# Side-chain replacements in an antibody Fv directed at 5-formyltetrahydrofolate cyclo-ligase

The starting design was an antibody Fv of 234 residues, modelled against a largely helical surface of 5-formyltetrahydrofolate cyclo-ligase from Desulfuribacillus. None of the binders was made or assayed, and all structures and binding effects are predictions.

Target sequence: MRLEKRNLRNEMLLKRKKIKKDLREKKSQQIFKNLVNLDEVNAAKRIMVYVDFQEEVQTRQFIEYLWSKNIDVVIPVCKPKNRQLNPSLLYSFDELEPGTFGVLEPKKEAIRYVDLDTIDIIIVPGLAFDRHGGRIGYGAGYYDRFFERTPNAQVIGIAYDEQLVMKIPMEDHDKRIPLIITDKEFIQAKYFL

Starting design: VH: QVQLVESGGGSVQPGRSLRLSCEASGFTFSNYTMHWVRQPPGKGLEWVSSINWNGGLTAYADSVKGRFTISRDNARNSLYLQMNSLRLEDTAFYYCAKIGVGRPESPYFGHYWGQGTLVTVSS VL: QSVLTQPPSASGTPGQRVTISCSGSSSNMGGGNVYWYQQLPGTAPKLLIYRASTRASGVPDRFSGSRSGTSASLAISGLRSEDEADYYCAAVDFSVGITLVFGTGTKVTVL

Here is the predicted structure of the unmutated complex.
Amino acid sequence: MRLEKRNLRNEMLLKRKKIKKDLREKKSQQIFKNLVNLDEVNAAKRIMVYVDFQEEVQTRQFIEYLWSKNIDVVIPVCKPKNRQLNPSLLYSFDELEPGTFGVLEPKKEAIRYVDLDTIDIIIVPGLAFDRHGGRIGYGAGYYDRFFERTPNAQVIGIAYDEQLVMKIPMEDHDKRIPLIITDKEFIQAKYFL
Amino acid sequence: QVQLVESGGGSVQPGRSLRLSCEASGFTFSNYTMHWVRQPPGKGLEWVSSINWNGGLTAYADSVKGRFTISRDNARNSLYLQMNSLRLEDTAFYYCAKIGVGRPESPYFGHYWGQGTLVTVSS
Amino acid sequence: QSVLTQPPSASGTPGQRVTISCSGSSSNMGGGNVYWYQQLPGTAPKLLIYRASTRASGVPDRFSGSRSGTSASLAISGLRSEDEADYYCAAVDFSVGITLVFGTGTKVTVL
Repeated sequence: MRLEKRNLRNEMLLKRKKIKKDLREKKSQQIFKNLVNLDEVNAAKRIMVYVDFQEEVQTRQFIEYLWSKNIDVVIPVCKPKNRQLNPSLLYSFDELEPGTFGVLEPKKEAIRYVDLDTIDIIIVPGLAFDRHGGRIGYGAGYYDRFFERTPNAQVIGIAYDEQLVMKIPMEDHDKRIPLIITDKEFIQAKYFL
Repeated sequence: QVQLVESGGGSVQPGRSLRLSCEASGFTFSNYTMHWVRQPPGKGLEWVSSINWNGGLTAYADSVKGRFTISRDNARNSLYLQMNSLRLEDTAFYYCAKIGVGRPESPYFGHYWGQGTLVTVSS
Repeated sequence: QSVLTQPPSASGTPGQRVTISCSGSSSNMGGGNVYWYQQLPGTAPKLLIYRASTRASGVPDRFSGSRSGTSASLAISGLRSEDEADYYCAAVDFSVGITLVFGTGTKVTVL
């Protein structure tokens, strides 16, 4: 299982890098359009969404849209000591600064932690997804631990179509994602049917 | 404080080219979509072009598509507009703009415009 | 390419109420985030209203905005001579990416 997951991560990192930059921009724009067409997104009061890093599906346009709709934007703040994500309100991109490995994090004075029970929707990144709701991330389990703390939030995975695989190796603690949105389709995971 | 300063305007004949520049300060330029907006003398505002934070997505008004190219250099906090095949109807003040993004509770919220640079196209 | 439609002019005497309409589409105005700008002669536009009805900092409460469906309205109550300016509505059009859409503009004259 551990070696199988590692091999899949490496394969999917290379596959994602092979998508040309201008095509990743276009695919991200289509995923944005798919997200804003969801009634539950437009009805939410508070959405947790990552700020994109490297070749991830881009989220800045979606974040701007949420602000324009007076929907609270909450970003994950990593606590490496216990591998937790703490949700923090984001009011402006100027509140962000480069952190470890260049990932943008809130400036200390701009951290605004919120109650986990107030989060309506969680937008989740990943390296790969399958049609049964399997997800593989970067390997530290931050989101899987976070989901245990937010059982009532709706979880939506976003990915390029190329990040869909036939089967994700799954362990008992791995959380399945009920809705996956790509640039080509909306996938209601078969595990939840 | 936030400043947007346009330059590169001038008088040219139809068919010629100009390159406009906009120098930004007082905010993190690389975080934001930037816009060019023009205004013919005595007339209304017209959106010209936009470019997202990393330069990967651009958009153009139909009237300038294929003739104008927007670009940015985030290391220099600079926005550019290359204007080729200029026409009489391109005569306008050209503004560099940042539209307010985020929450007004943030000290970084704001809509900012430069003072404009005049482009005159005449024979 | 979209444009927002405004009347070309409006007028009133001091103390009157003037209302300016703005019409758009579901992809720009239908989202509810409508901006209003005031432009005094020889100056860059100044933000008055965002989110259709929220006044920007320092804007007098005699300026108000509203939206219904794909239409928005700016009202100026207690009209004053310094309100003589051009007024523009604007919105971001998310259907075509990162475009900014302006209204055709309304010249307000104080009689």

Numbering runs sequentially along each chain, and residues labelled VH or VL belong to the binder. CDR-H1 met target R60, F93 and D94, while CDR-H2 reached target E25, Q29 and R60. CDR-H3 lay across target W67 and Y91, with VH R103 pairing its backbone with that of the tyrosine. On the light-chain side, VL N33 rested on target S68, and VL F94 on target F32 and Y65. Each step was compared with the baseline, the best design up to that point.

## Step 1. VL N33Y

For VL N33Y, the model expected binding to rise. The asparagine in CDR-L1 had simply rested against target S68. Tyrosine kept this contact and added a hydrogen bond to the backbone of target E64, although VH Y108 lost its packing on target S92. A long, rigid side chain with a terminal hydroxyl probably suited a backbone group beyond the reach of asparagine. The variant became the baseline.

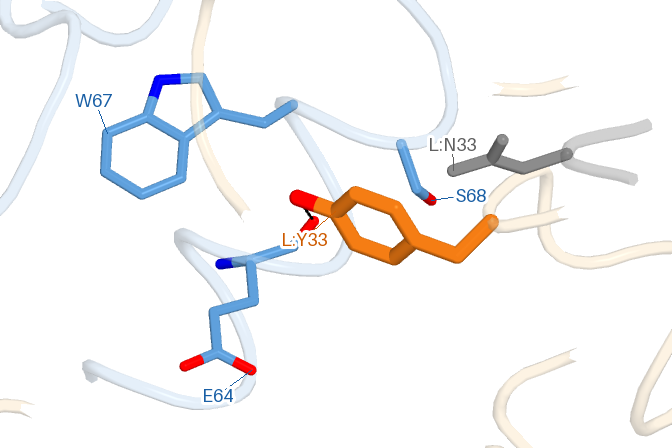
VL N33Y beside target E64, W67 and S68, with the old side chain in gray, the new one in orange and target residues in blue. Only one of the repeated predictions is pictured each time, with dashes for its possible hydrogen bonds; the text goes by what most predictions agree on, which may be fewer bonds.

## Step 2. VH Y32H and VL V96D

Together, VH Y32H and VL V96D improved predicted binding. In CDR-H1, histidine preserved the tyrosine's packing and hydrogen bond with target D94 but gave up the bond to target S92. In CDR-L3, valine had only grazed target Q29 and Q61, whereas aspartate bonded to Q61 through its own backbone. A polar residue may have been more comfortable beside these glutamines, but the gain could not be assigned to either replacement. Both were carried forward.

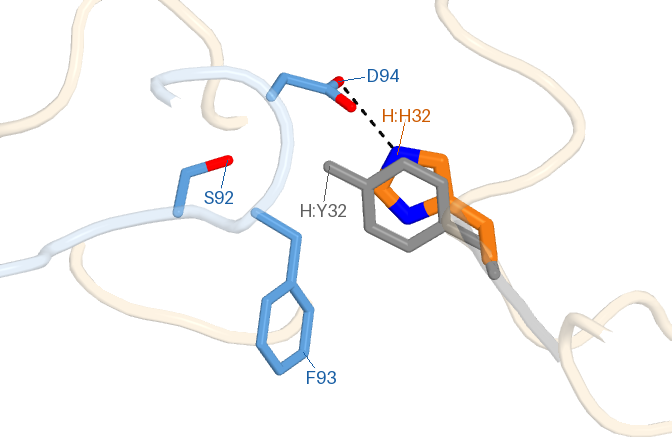
VH Y32H with target S92, F93 and D94.

## Step 3. VH N54Y

Between the baseline and the VH N54Y variant, the better predicted binder was the baseline. In that structure, the CDR-H2 asparagine only brushed target E25 and Q58. Tyrosine packed against and hydrogen-bonded to both, and also engaged target K21. Elsewhere, VH K98 gained a salt bridge to target D94, but VH N31 lost its bonds to target R60 and D94, and VH R103 its bond to target N70. The richer local contact may have come at the expense of neighbouring loops, and it was not retained.

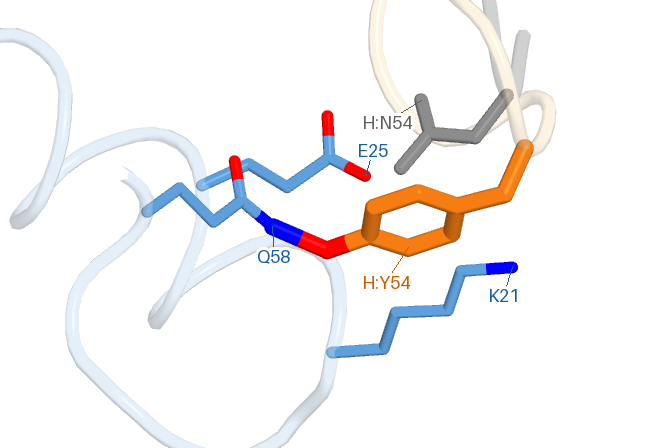
VH N54Y with target K21, E25 and Q58.

## Step 4. VL Y33H

With VL Y33H, computed affinity for the target was far lower than that of the baseline. Histidine reproduced both the bond to the backbone of target E64 and the packing on target S68, and only the bond from VH R103 to target N70 disappeared. The contacts did not explain so large a drop, although the smaller, more polar ring may have covered the helix less well. Tyrosine stayed.

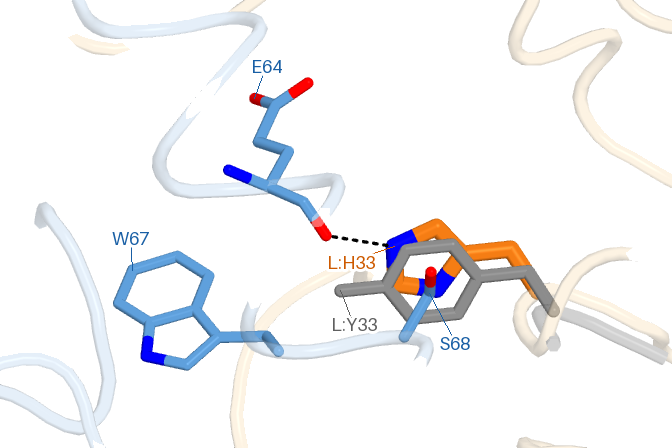
VL Y33H against target E64, W67 and S68.

## Step 5. VH N54L

The model expected VH N54L to reduce binding. In place of the asparagine's faint contact with target E25 and Q58, leucine offered only a backbone hydrogen bond to target K21. VH N31 again released target D94 and VH R103 released target N70, despite some new bonds elsewhere. A hydrophobic side chain was plausibly a poor match for these polar neighbours, and the baseline was unchanged.

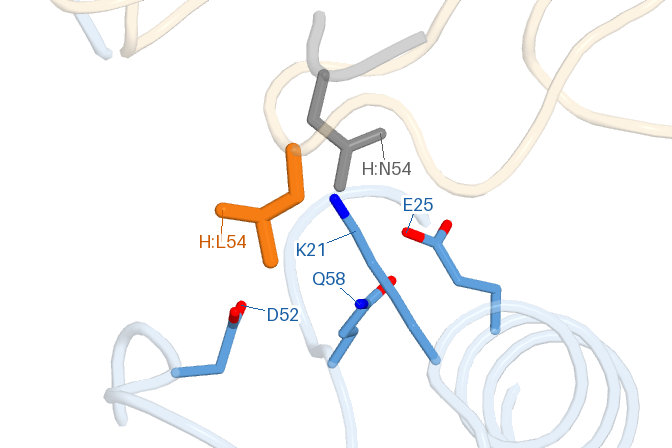
VH N54L near target K21, E25, D52 and Q58.

## Step 6. VH G102S

VH G102S weakened predicted binding. The CDR-H3 glycine had lain at the margin of target W67 and Y91, while serine packed on target S92. VH K98 gained its salt bridge, but hydrogen bonds were lost from VH N31, VH Y108 and VL G30 to target D94, E109 and K69, respectively. Glycine permits backbone shapes that other residues disfavor, so even a small side chain may have disturbed the loop. The glycine was kept.

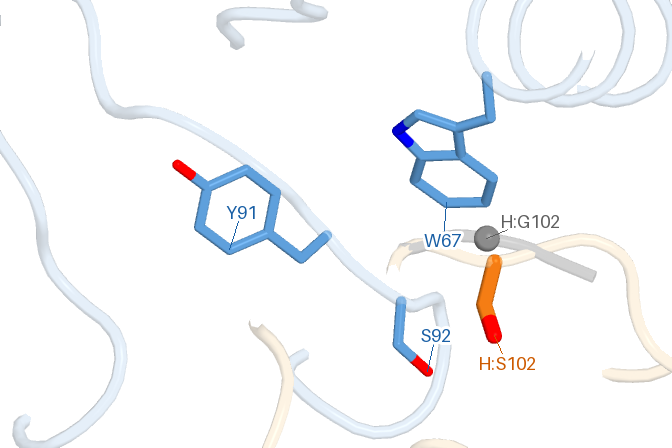
VH G102S with target W67, Y91 and S92.

## Step 7. VL G31H

Of the baseline and the VL G31H variant, neither was clearly the better predicted binder. The CDR-L1 glycine had bonded to target S68 through its backbone. Histidine also bonded to S68 and packed against target Y65, S68 and K69, while VL F94 gained contact with target E64. However, VH N31 lost its bonds to target R60 and D94, and VH R103 its bond to target N70. Gains and losses apparently balanced, and the baseline stood.

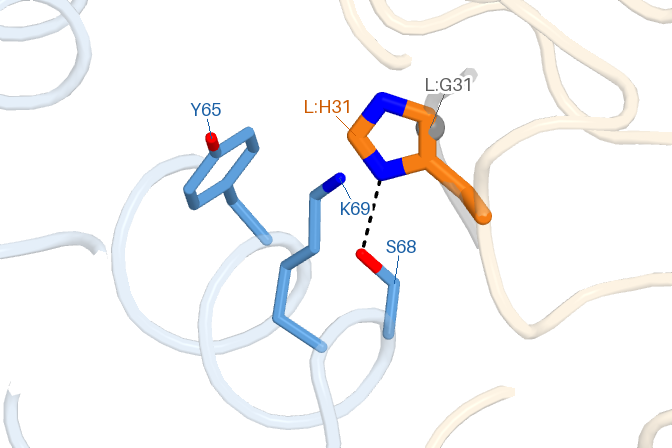
VL G31H beside target Y65, S68 and K69.

## Step 8. VH N54G

Predicted affinity was lower with VH N54G. The light contact with target E25 and Q58 gave way to a backbone bond to target K21, and the bonds from VH N31 to target D94 and VH R103 to target N70 again broke. Since glycine behaved much like the larger residues, bulk alone could not account for the penalty. Asparagine perhaps helped to shape CDR-H2, and it remained in place.

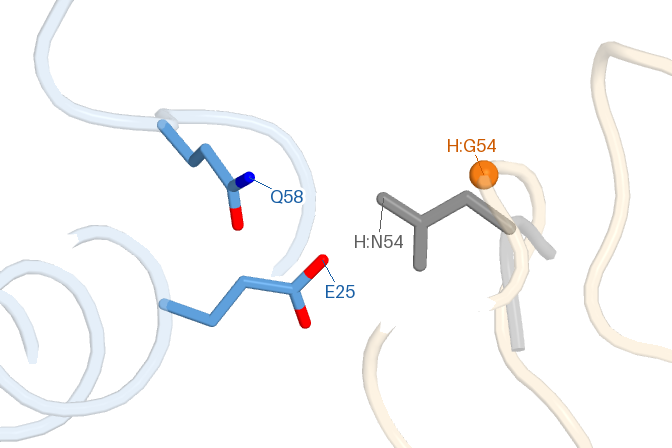
VH N54G near target E25 and Q58.

## Step 9. VL G32N

For VL G32N, the model anticipated stronger binding. Glycine had scarcely reached target S68, but asparagine bonded to its backbone through both main chain and side chain, and VL F94 gained packing on target E64. The amide probably suited backbone groups left available near the end of the helix. In exchange, VL G31 lost its bond to target S68, VH R103 its bond to target N70, and VH L57 its packing on target Q29. This variant became the baseline.

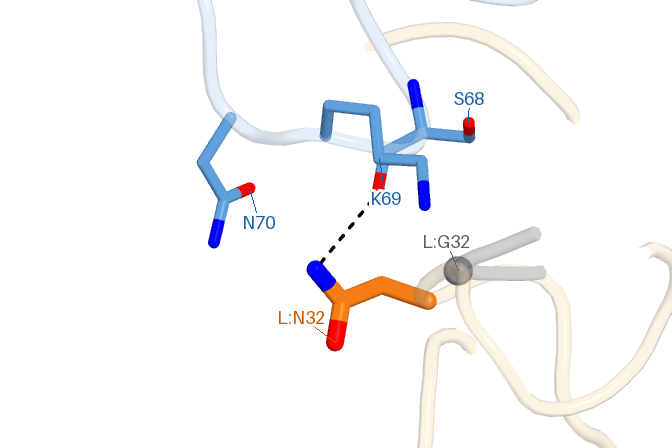
VL G32N with target S68, K69 and N70.

## Step 10. VH E105T and VH S106N

The pair VH E105T and VH S106N greatly weakened predicted binding. Both original CDR-H3 residues had packed on target Y91, and the serine had also packed against and hydrogen-bonded to target E95. Neither new residue held a stable contact with the target. This stretch of the loop appeared to need a close fit, although the responsibility of each replacement could not be separated. Both were discarded.

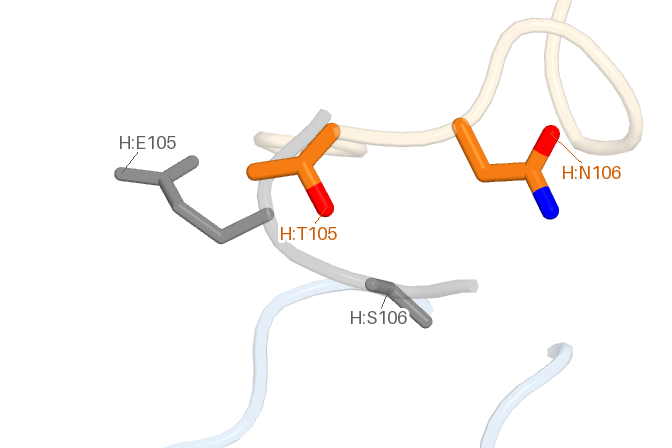
VH E105T and VH S106N, with the old binder laid onto the new pose and no target residue close enough to be drawn.

## Step 11. VH E105D

Compared with the VH E105D variant, the baseline was the better predicted binder. Aspartate retained the charge and still packed on target Y91. Several contacts formed elsewhere, but VH N31 lost its bond to target D94 and VL F94 its packing on target E64. As the charge was unchanged, side-chain length was the likelier cause, with glutamate offering more aliphatic surface to the ring. Glutamate was retained.

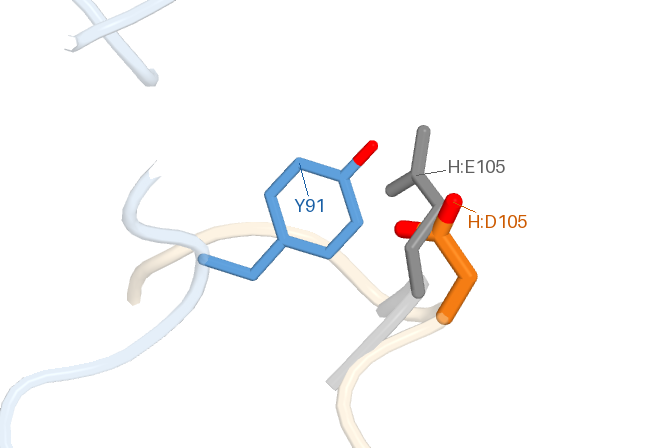
VH E105D against target Y91.

## Step 12. VL Y33W and VL G97A

With VL Y33W and VL G97A combined, computed affinity fell below the baseline. The tyrosine by now packed on target E64, W67 and S68. Tryptophan kept the hydrogen bond to the E64 backbone but packed only on W67 and S68. In CDR-L3, alanine remained as marginal to target Q29 and Q61 as glycine had been. The visible change lay at the ring, but this step could not isolate its effect, and neither replacement was adopted.

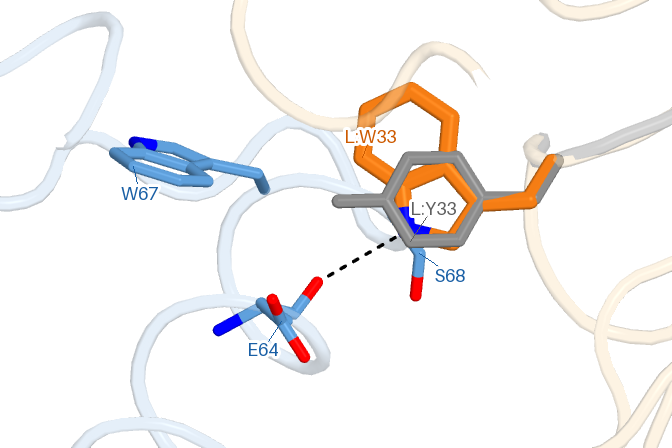
VL Y33W with target E64, W67 and S68.

## Step 13. VH N54D

For VH N54D, the model expected binding to fall. In the current baseline, the asparagine hydrogen-bonded to target E25. Aspartate instead formed a salt bridge with target K21 while placing its negative charge close to E25, and VL F94 lost its packing on target E64. Repulsion and the missing amide donor probably outweighed the new ion pair, so the baseline was kept.

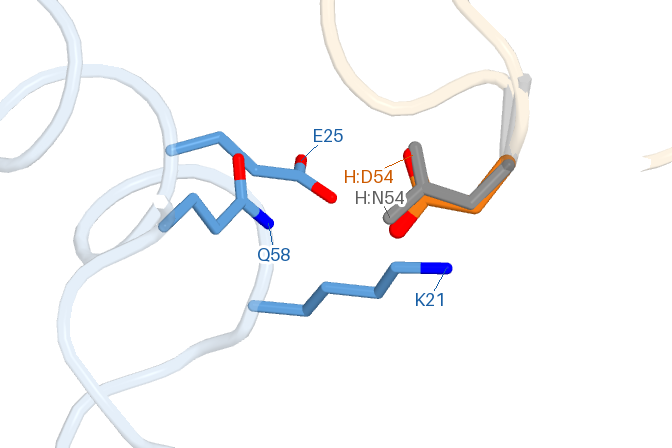
VH N54D among target K21, E25 and Q58.

## Step 14. VL Y33W

On its own, VL Y33W weakened predicted binding. Tryptophan packed on target E64, W67 and S68, as tyrosine had, but lacked the bond to the E64 backbone. VL F94 withdrew from target E64 and S68, and VH N31 released target D94, although other VH bonds formed. Because the E64 bond had survived in steps 4 and 12, ring size and shape offered a more consistent explanation than that bond alone. Tyrosine remained.

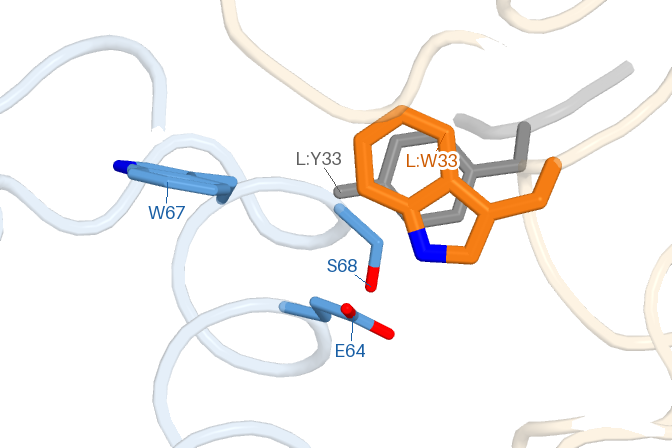
VL Y33W as a single replacement, beside target E64, W67 and S68.

## Step 15. VH G56S

Set against the VH G56S variant, the baseline was predicted to bind better. The CDR-H2 glycine had hardly met target E25, whereas serine packed against it and formed a hydrogen bond. VH L57 regained target Q29, but VH N54 lost its own bond to E25. Serine thus seemed to displace an existing partner, possibly while straining the turn, and it was not carried forward.

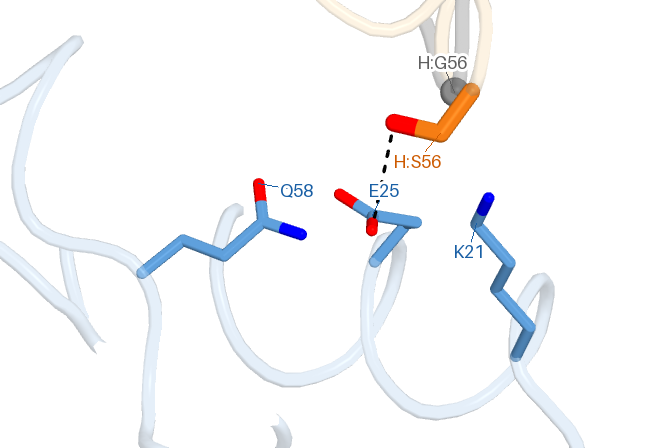
VH G56S near target K21, E25 and Q58.

## The resulting design and the preferences of the target

The best design was that of step 9, carrying VH Y32H, VL G32N, VL N33Y and VL V96D. It was predicted to bind far better than the starting design, and its interface was modelled with confidence.

Final design: VH: QVQLVESGGGSVQPGRSLRLSCEASGFTFSNHTMHWVRQPPGKGLEWVSSINWNGGLTAYADSVKGRFTISRDNARNSLYLQMNSLRLEDTAFYYCAKIGVGRPESPYFGHYWGQGTLVTVSS VL: QSVLTQPPSASGTPGQRVTISCSGSSSNMGGNYVYWYQQLPGTAPKLLIYRASTRASGVPDRFSGSRSGTSASLAISGLRSEDEADYYCAAVDFSDGITLVFGTGTKVTVL

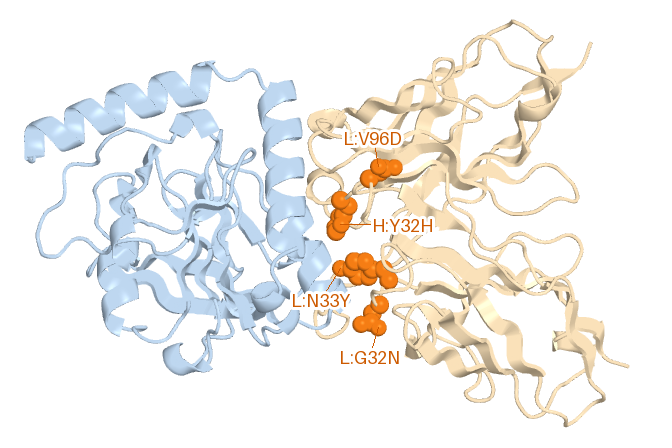
The whole final complex, with the target in pale blue, the binder in pale orange and side chains differing from the start as orange spheres.

The predictions favored a close fit of CDR-L1 to the target helix from E64 to S68. VL position 33 called for tyrosine, rather than asparagine or a smaller or larger ring, and VL position 32 for an amide able to bond to the target backbone. VL F94 supplied aromatic packing alongside them. VL D96 and VH H32 were favored as a pair, with their separate contributions unknown.

In the heavy chain, VH N31 and H32 provided polar partners for target D94, while VH R103, E105 and S106 lay against target Y91. The model preferred the full length of glutamate at VH 105, a neutral amide at VH 54 facing target E25, and glycine at VH 56 and 102. It disfavored negative charge beside target E25, the threonine and asparagine pair at VH 105 and 106, and extra heavy-chain contacts that cost established bonds.